# Reshaping a nanobody against a ketosteroid isomerase-related protein

The starting design was a 121-residue nanobody with no reliable seat on its target, a ketosteroid isomerase-related protein from the Terrabacteria group. All structures and effects on binding were computed, not measured.

Target sequence: MTKNQEFFQKVNEAFASGDVDFLMENLAEDIQWEMVGNQKIQGKESVMEMLEPMRGVTLKDYVTNNIITHGNVAVIEGKMTVPDDGKDKTYAFCDIYKLHKFKNGKIKELTAFLIEVDEA

Starting nanobody: EVQLVESGGGVVQPGGSLRLSCAASGFFFGGYTMSWVRQAPGKGPEWVSSIFPKGKIKLYADSVKGRFTISRDNSKNTLYLQMNSLRPEDTALYYCARDRYIYMRMKSDVSSQGTLVTVSS

The predicted pose of the binder on its target:
Amino acid sequence: MTKNQEFFQKVNEAFASGDVDFLMENLAEDIQWEMVGNQKIQGKESVMEMLEPMRGVTLKDYVTNNIITHGNVAVIEGKMTVPDDGKDKTYAFCDIYKLHKFKNGKIKELTAFLIEVDEA
Amino acid sequence: EVQLVESGGGVVQPGGSLRLSCAASGFFFGGYTMSWVRQAPGKGPEWVSSIFPKGKIKLYADSVKGRFTISRDNSKNTLYLQMNSLRPEDTALYYCARDRYIYMRMKSDVSSQGTLVTVSS
């Protein structure tokens, strides 16, 4: 496993367990966090406010299918099921990360795609 | 019981101003991002603005930037939308919503019924 594969495995685990401190340590100060079709969040302070409510929240319905790395770019793709409007809804996600540099980089860009899927 | 109750709608001429309020009860207001959403007749919902829990981070749709200002008073559990330089295309039912974080997303989970804003001469 490459160093960037190991890093994004840890990023993935931090999201699943609500490890906000790990995530914040690994964001660039000028991070752009785009939720496609929704909002763009600019800057580490704004991202901290967005992430704080997830602190210590463990996601048990979070399934990761692929972590793909190439150079300073990575993709984490999978599915999650969460409570929404009084019932569970399943979402497919595909999140694209860009590090500010290839080696020992911090996350400078995150582009997140979230699509509701039928669970039947 | 979580409730959001909005007020301040009405009829105003183009170029006019209105201030909407949204009173929250039944939850820790200061821990949530809050949003304003509008729905024009015959159209789907359109996100207008959001404000983060501490009130420092404010987000606006491009269509309202520079004209609308979102704010909050956490001691009064109240969300506000100041609407200036109103245009006929701002005519809509405006409602407030409580957002929660769902894994890299903010999604509204409670919303008010709405207050009508009509901009016409």

Numbering runs sequentially along each chain, not by an antibody scheme. Every swap was in the nanobody, and each mutant was compared with its parent, the best design up to then.

## Leu57, Ile59 and Phe101

With leucine in place of Ile57, isoleucine in place of Leu59 and phenylalanine in place of Tyr101, predicted binding was essentially unchanged. These conservative swaps left the nanobody without a definite position, and the starting design remained the parent.

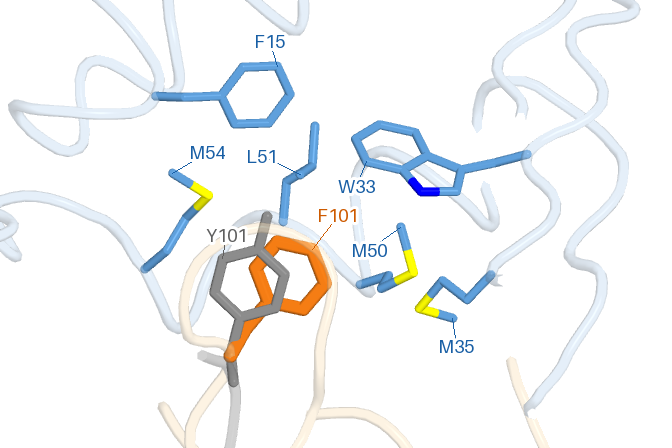
Phenylalanine (orange) in place of Tyr101 (gray), with target residues including Trp33, Met35 and Met50 (blue). These views use one predicted model apiece and draw its polar contacts as dashes; the description keeps to bonds found in a majority of the models.

## Met52, Tyr59 and Val102

Methionine in place of Phe52, tyrosine in place of Leu59 and valine in place of Ile102 were computed to be about neutral. Again no dependable interface emerged, and the swaps were dropped.

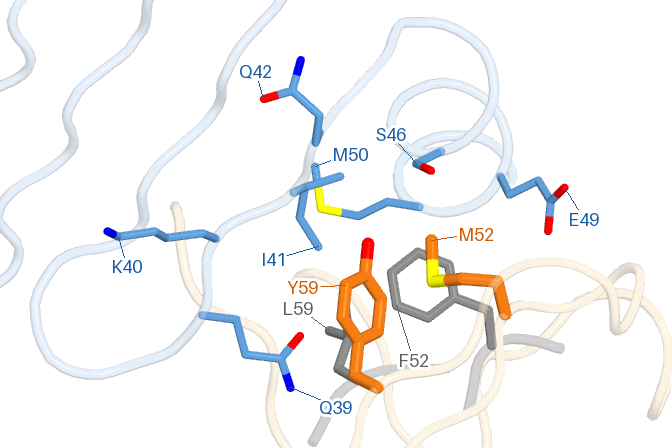
Methionine in place of Phe52 and tyrosine in place of Leu59, with target Gln39, Ile41 and Glu49.

## Ser52, Gln53 and Tyr57

The predicted effect of serine in place of Phe52, glutamine in place of Pro53 and tyrosine in place of Ile57 was negative. Neither design could be placed reliably, so contacts offered no explanation, and the parent stayed.

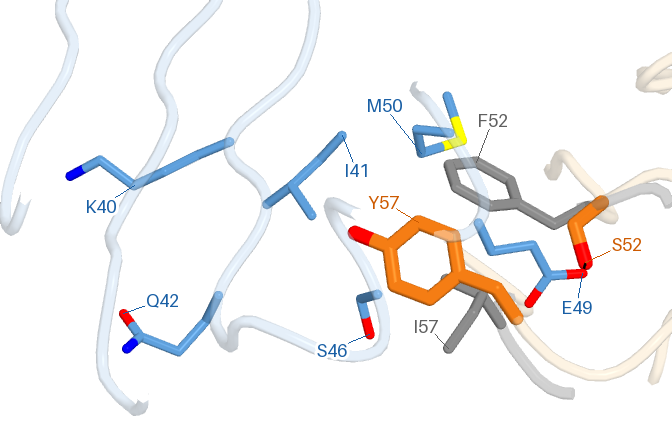
Tyrosine in place of Ile57 and serine in place of Phe52, with target Ile41, Ser46 and Glu49.

## Arg56 and Val104

Arginine in place of Lys56 and valine in place of Met104 left predicted binding about level. The positive charge at 56 was preserved, the placement remained uncertain, and neither swap was kept.

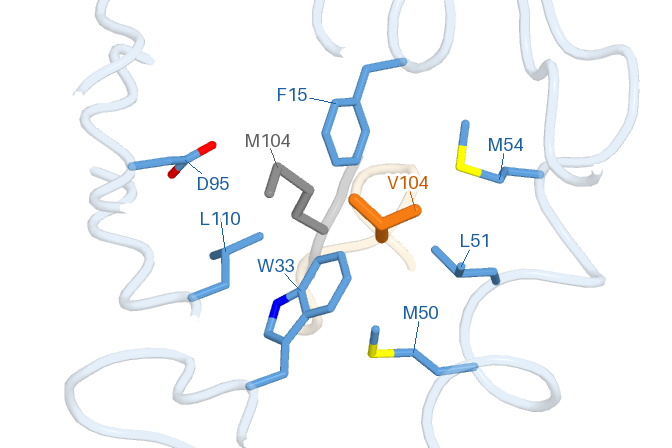
Valine in place of Met104, with target Phe15, Trp33 and Leu110.

## Gly54, Leu56 and Thr57

Glycine in place of Lys54, leucine in place of Lys56 and threonine in place of Ile57 were expected to enhance affinity greatly. The nanobody now had a defined seat against a target helix. All three new residues made backbone hydrogen bonds to target Glu49, while the Thr57 side chain hydrogen-bonded to target Ser46 and Glu49.

A loop can cradle a carboxylate with its backbone amides. Glycine's flexibility and threonine's hydroxyl plausibly helped, though no swap was tested alone. Losing two lysines beside a glutamate might seem costly, but loop geometry apparently mattered more. This mutant became the parent.

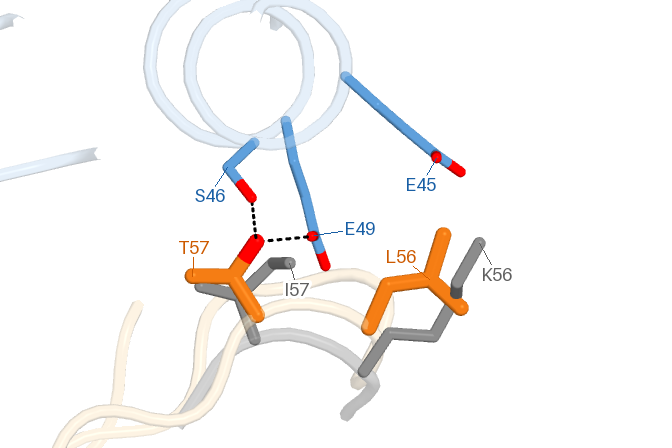
Threonine in place of Ile57 and leucine in place of Lys56, with target Glu45, Ser46 and Glu49.

## Arg56 and Leu100

With arginine in place of Leu56 and leucine in place of Arg100, predicted binding was reduced. Arg56 kept the backbone bond to target Glu49 and added a salt bridge to target Glu45. However, position 100 lost its glancing contact with target Pro83, and binder Tyr103 came off target Leu114. Those losses may have outweighed the new ion pair, and the parent was retained.

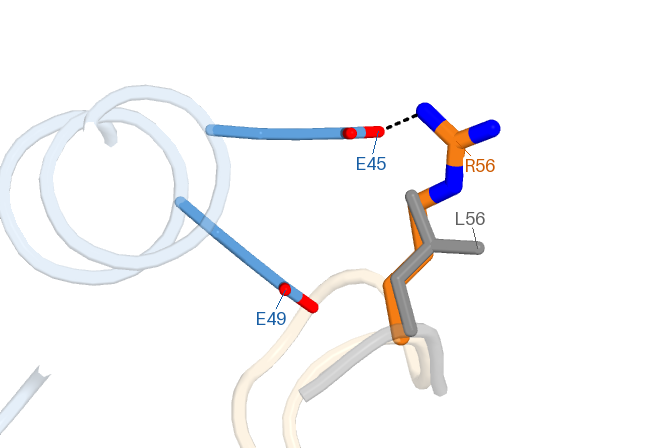
Arginine in place of Leu56, with target Glu45 and Glu49.

## Thr59 and Thr100

Threonine in place of both Leu59 and Arg100 was computed to be strongly unfavorable, and the mutant was discarded. Leu59 had only brushed target Gln39, Lys40 and Ile41, and Arg100 had grazed target Pro83, yet the defined binding mode disappeared. Such light contacts did not explain so large a loss.

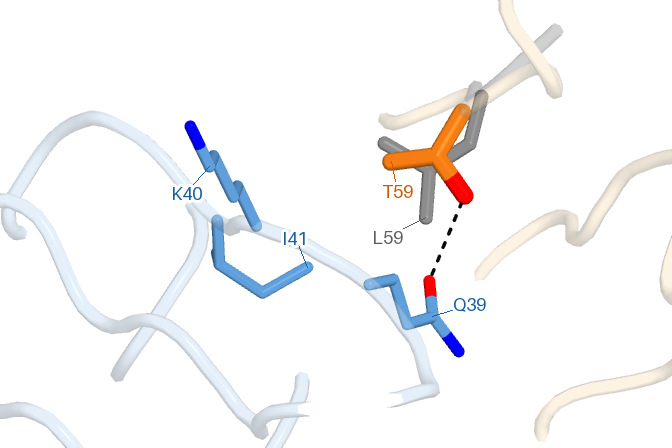
Threonine in place of Leu59, with target Gln39, Lys40 and Ile41.

## Ile52, His54 and Met56

Isoleucine in place of Phe52, histidine in place of Gly54 and methionine in place of Leu56 were expected to reduce affinity sharply. Phe52 had lain against target Ile41, Glu49 and Met50, beside the backbone bonds from binder positions 54 and 56. The mutant had no settled orientation, perhaps because removing both ring and glycine disturbed that loop. The parent stood.

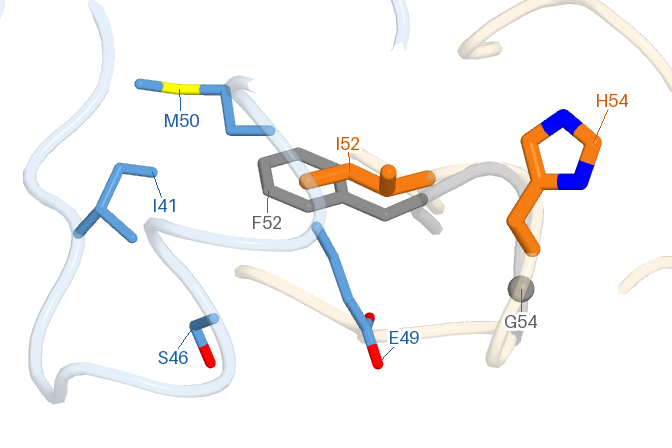
Isoleucine in place of Phe52 and histidine in place of Gly54, with target Ile41, Glu49 and Met50.

## Arg102 and Ala104

For arginine in place of Ile102 and alanine in place of Met104, the predicted effect was negative. Position 102 traded packing against target Val82 for a hydrogen bond to the target's Pro83 backbone. Met104 had reached target Phe15, Trp33, Leu110 and Ala112, whereas alanine only skimmed target Met35 and Ala112. Binder Met106 picked up target Met35, but probably too much hydrophobic contact had gone. The mutant was set aside.

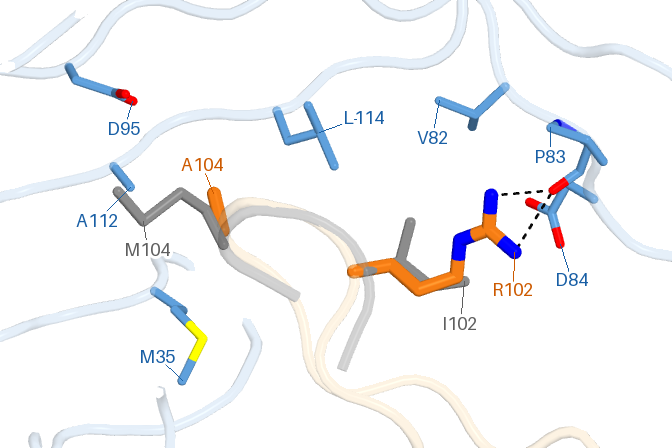
Alanine in place of Met104 and arginine in place of Ile102, with target Met35, Val82, Pro83 and Ala112.

## Tyr52 and Ile105

Tyrosine in place of Phe52 and isoleucine in place of Arg105 greatly reduced predicted binding. Arg105 had rested on target Asn38 and Leu114 and hydrogen-bonded to the latter's backbone, which an isoleucine side chain cannot do. The added hydroxyl at 52 may also have fitted poorly. With no trustworthy placement, either explanation remained a guess, and neither swap was kept.

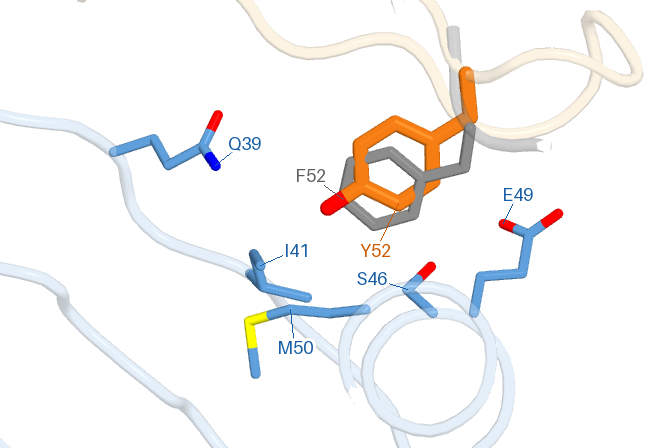
Tyrosine in place of Phe52, with target Ile41, Ser46, Glu49 and Met50.

## Arg50 and Leu101

Arginine in place of Ser50 and leucine in place of Tyr101 improved predicted binding. Serine had scarcely reached target Gln39, while the longer arginine hydrogen-bonded to it. Tyr101 had covered target Met35, Met50, Leu51 and Met54, and leucine kept only Met50, although binder Tyr103 gained contact with target Asp95. The new bond, an easier fit for the loop, or both may have been responsible. This mutant became the parent.

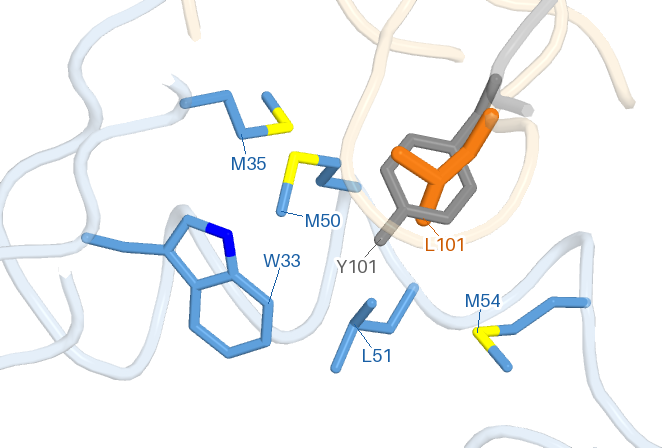
Leucine in place of Tyr101, with target Met35, Met50, Leu51 and Met54.

## Arg52 and Tyr59

Arginine in place of Phe52 and tyrosine in place of Leu59 were computed to be highly unfavorable. The nanobody lost its defined seat, in which Phe52 had met target Ile41, Glu49 and Met50, and Leu59 had met target Gln39. Despite the nearby glutamate, a charged side chain probably suited the ring's largely nonpolar site poorly. The parent stayed.

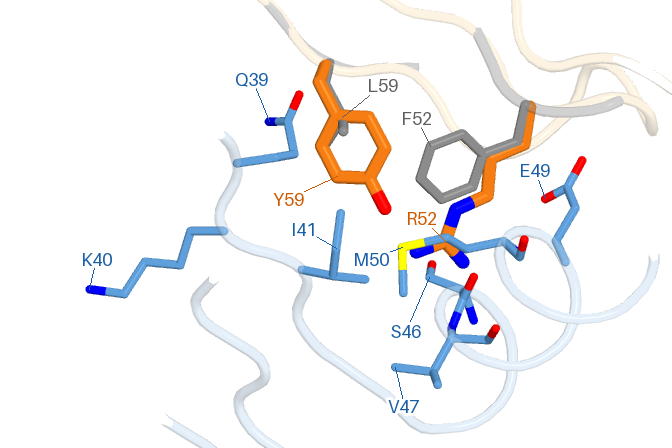
Arginine in place of Phe52 and tyrosine in place of Leu59, laid onto the parent's pose, with target Gln39, Ile41, Glu49 and Met50.

## Asn56, Gln59 and Asn105

Asparagine in place of both Leu56 and Arg105, with glutamine in place of Leu59, was expected to reduce affinity. New hydrogen bonds did form, from Gln59 to the target's Lys40 backbone and from Asn105 to target Asn38 and the Val36 and Ala112 backbones. But position 56 no longer packed against target Glu49, binder Tyr103 and Met104 each lost some packing, and binder Lys107 lost a salt bridge to target Asp84. Polar groups must shed water to bond, so the gains may have been worth little. The swaps were dropped.

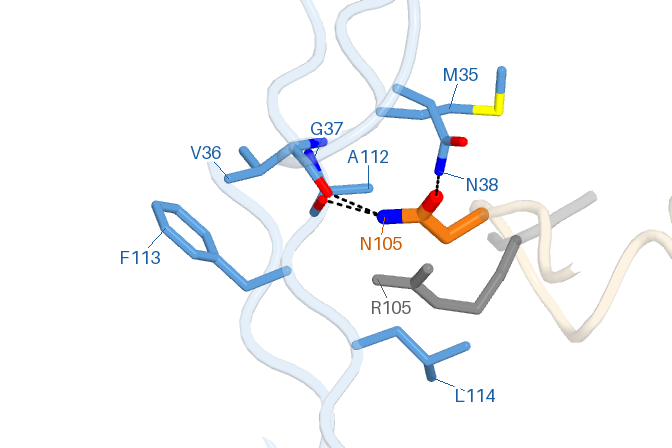
Asparagine in place of Arg105, with target Val36, Asn38, Ala112 and Leu114.

## His50, Tyr52 and Phe104

The predicted effect of histidine in place of Arg50, tyrosine in place of Phe52 and phenylalanine in place of Met104 was strongly negative. No reliable complex remained. The swaps had altered the bonding partner of target Gln39, the ring beside target Ile41, and the flexible chain against target Phe15 and Trp33. Crowding by a rigid ring at 104 was one possible cause among several, and the parent was retained.

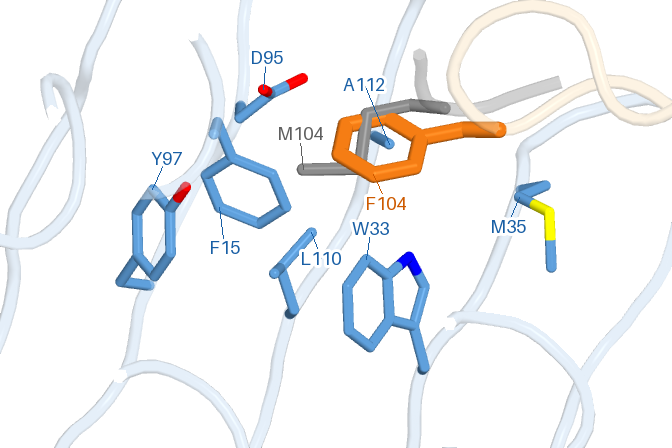
Phenylalanine in place of Met104, with target Phe15, Trp33, Asp95 and Leu110.

## Gly103, Ala104 and Leu106

Glycine in place of Tyr103, alanine in place of Met104 and leucine in place of Met106 were computed to be favorable. Much was given up, including Tyr103's broad packing and its hydrogen bonds to target Tyr62 and Asp95, and binder Lys107's salt bridges to target Asp84 and Asp85. In return, Ala104 sat against target Phe15 and Trp33 with a new backbone hydrogen bond to Trp33, and Leu106 touched target Met35 as well as Met50. Binder Phe52, Arg100 and Leu101 gained packing against target Ser46, Val82 and Leu51, respectively.

Ala104 had accompanied a predicted loss alongside Arg102, so its value seemed to depend on its neighbors. Trimming 103 and 104 together may have let the loop settle more comfortably. This mutant became the parent.

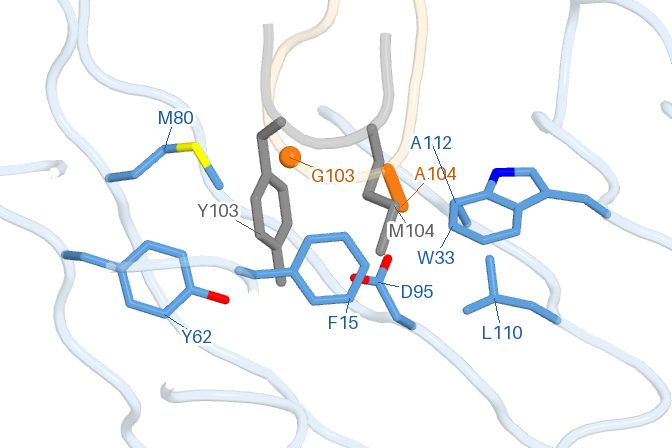
Alanine in place of Met104 and glycine in place of Tyr103, with target Phe15, Trp33, Tyr62 and Asp95.

## Gly52, Pro103 and Pro105

With glycine in place of Phe52 and proline in place of both Gly103 and Arg105, predicted binding was reduced. The nanobody shifted, bringing Pro103 against target Trp33 and Met54. Gly52 retained only faint contact with the helix, and Pro105 lacked arginine's hydrogen bond to the target's Val36 backbone. New helix contacts from binder Leu56 and Thr57 apparently did not compensate, and the parent stayed.

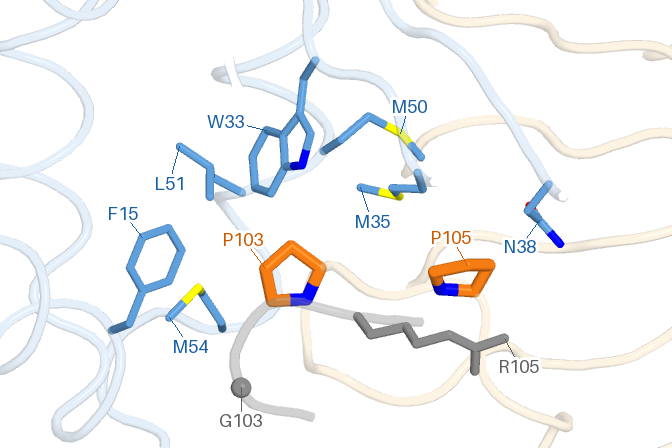
Proline in place of Arg105 and Gly103, the parent laid onto the new pose, with target Trp33, Met35, Asn38 and Met54.

## His52 and Trp104

Histidine in place of Phe52 and tryptophan in place of Ala104 were expected to reduce affinity severely. Of the phenyl ring's partners, histidine kept only target Glu49. Tryptophan reached target Phe15, Met54, Val57 and Leu59, but the backbone bond to target Trp33 was lost and the nanobody moved. The bulky indole may have levered it out of position. Neither swap was carried forward.

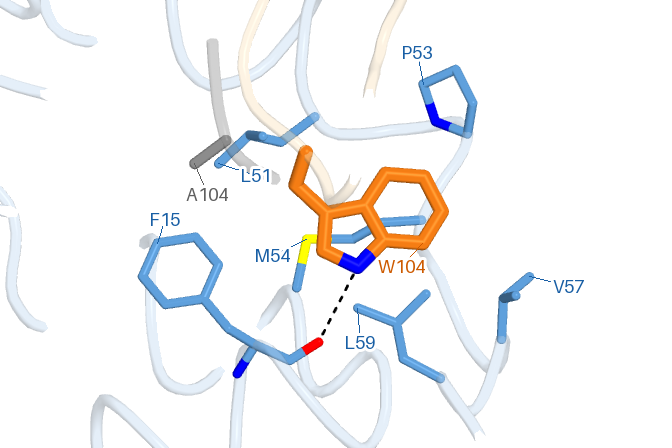
Tryptophan in place of Ala104, the parent laid onto the new pose, with target Phe15, Met54, Val57 and Leu59.

## Asp31, Tyr101 and Thr107

Aspartate in place of Gly31, tyrosine in place of Leu101 and threonine in place of Lys107 had a large negative predicted effect. Leu101 had touched target Met50, Leu51 and Met54, whereas tyrosine met only Met50. Position 107 lost its packing against target Tyr91, and position 31 still just grazed target Pro53. Binder Trp47 and Arg100 also lost packing, suggesting a general loosening. The mutant was discarded.

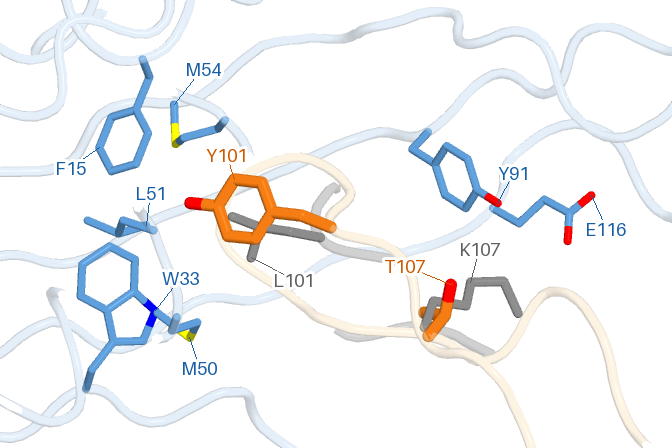
Tyrosine in place of Leu101 and threonine in place of Lys107, with target Met50, Leu51, Met54 and Tyr91.

## The resulting design and what the target wants

The best design overall combined Gly54, Leu56 and Thr57, then Arg50 and Leu101, then Gly103, Ala104 and Leu106. Its interface was confidently modelled, and its predicted binding far exceeded that of the start.

Final nanobody: EVQLVESGGGVVQPGGSLRLSCAASGFFFGGYTMSWVRQAPGKGPEWVSRIFPGGLTKLYADSVKGRFTISRDNSKNTLYLQMNSLRPEDTALYYCARDRLIGARLKSDVSSQGTLVTVSS

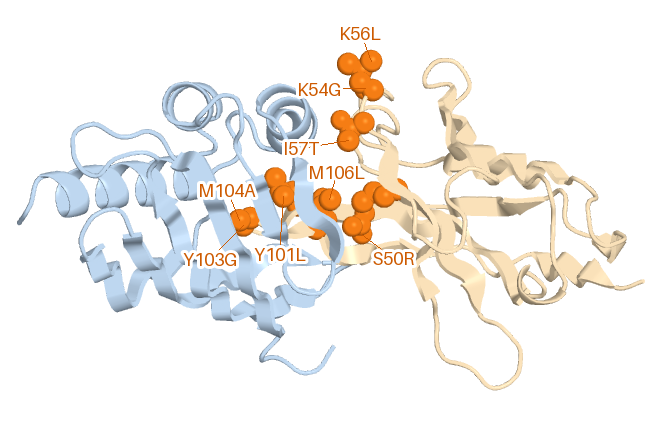
The whole final complex, with the target pale blue, the nanobody pale orange and side chains that differ from the start as orange spheres.

At the target helix, the predictions favored a loop that offered backbone hydrogen bonds to target Glu49 from binder positions 54 to 57, with glycine at 54, leucine at 56 and a small hydroxyl side chain at 57. Beside it they favored a plain phenyl ring at 52, against target Ile41 and Met50. Binder Trp47 and Leu59 flanked target Gln39, and the long polar Arg50 ended up bonded to target Asn38.

On the target's hydrophobic face, they favored aliphatic side chains at binder positions 101, 102 and 106, and small residues at 103 and 104, where the backbone bonded to target Trp33. Long side chains at 105 and 107 supplied packing against target Leu114 and Tyr91, with Arg105 also bonding to the target backbone.

Once the nanobody was seated, the predictions went against every mutant that replaced its Phe52, Leu56, Leu59, Arg100 or Arg105, or put an aromatic ring at 104. Because swaps always came in groups, these preferences remained inferences. Overall, the predictions favored loops that fitted the surface, and extra salt bridges, hydrogen bonds or bulk did not reliably help.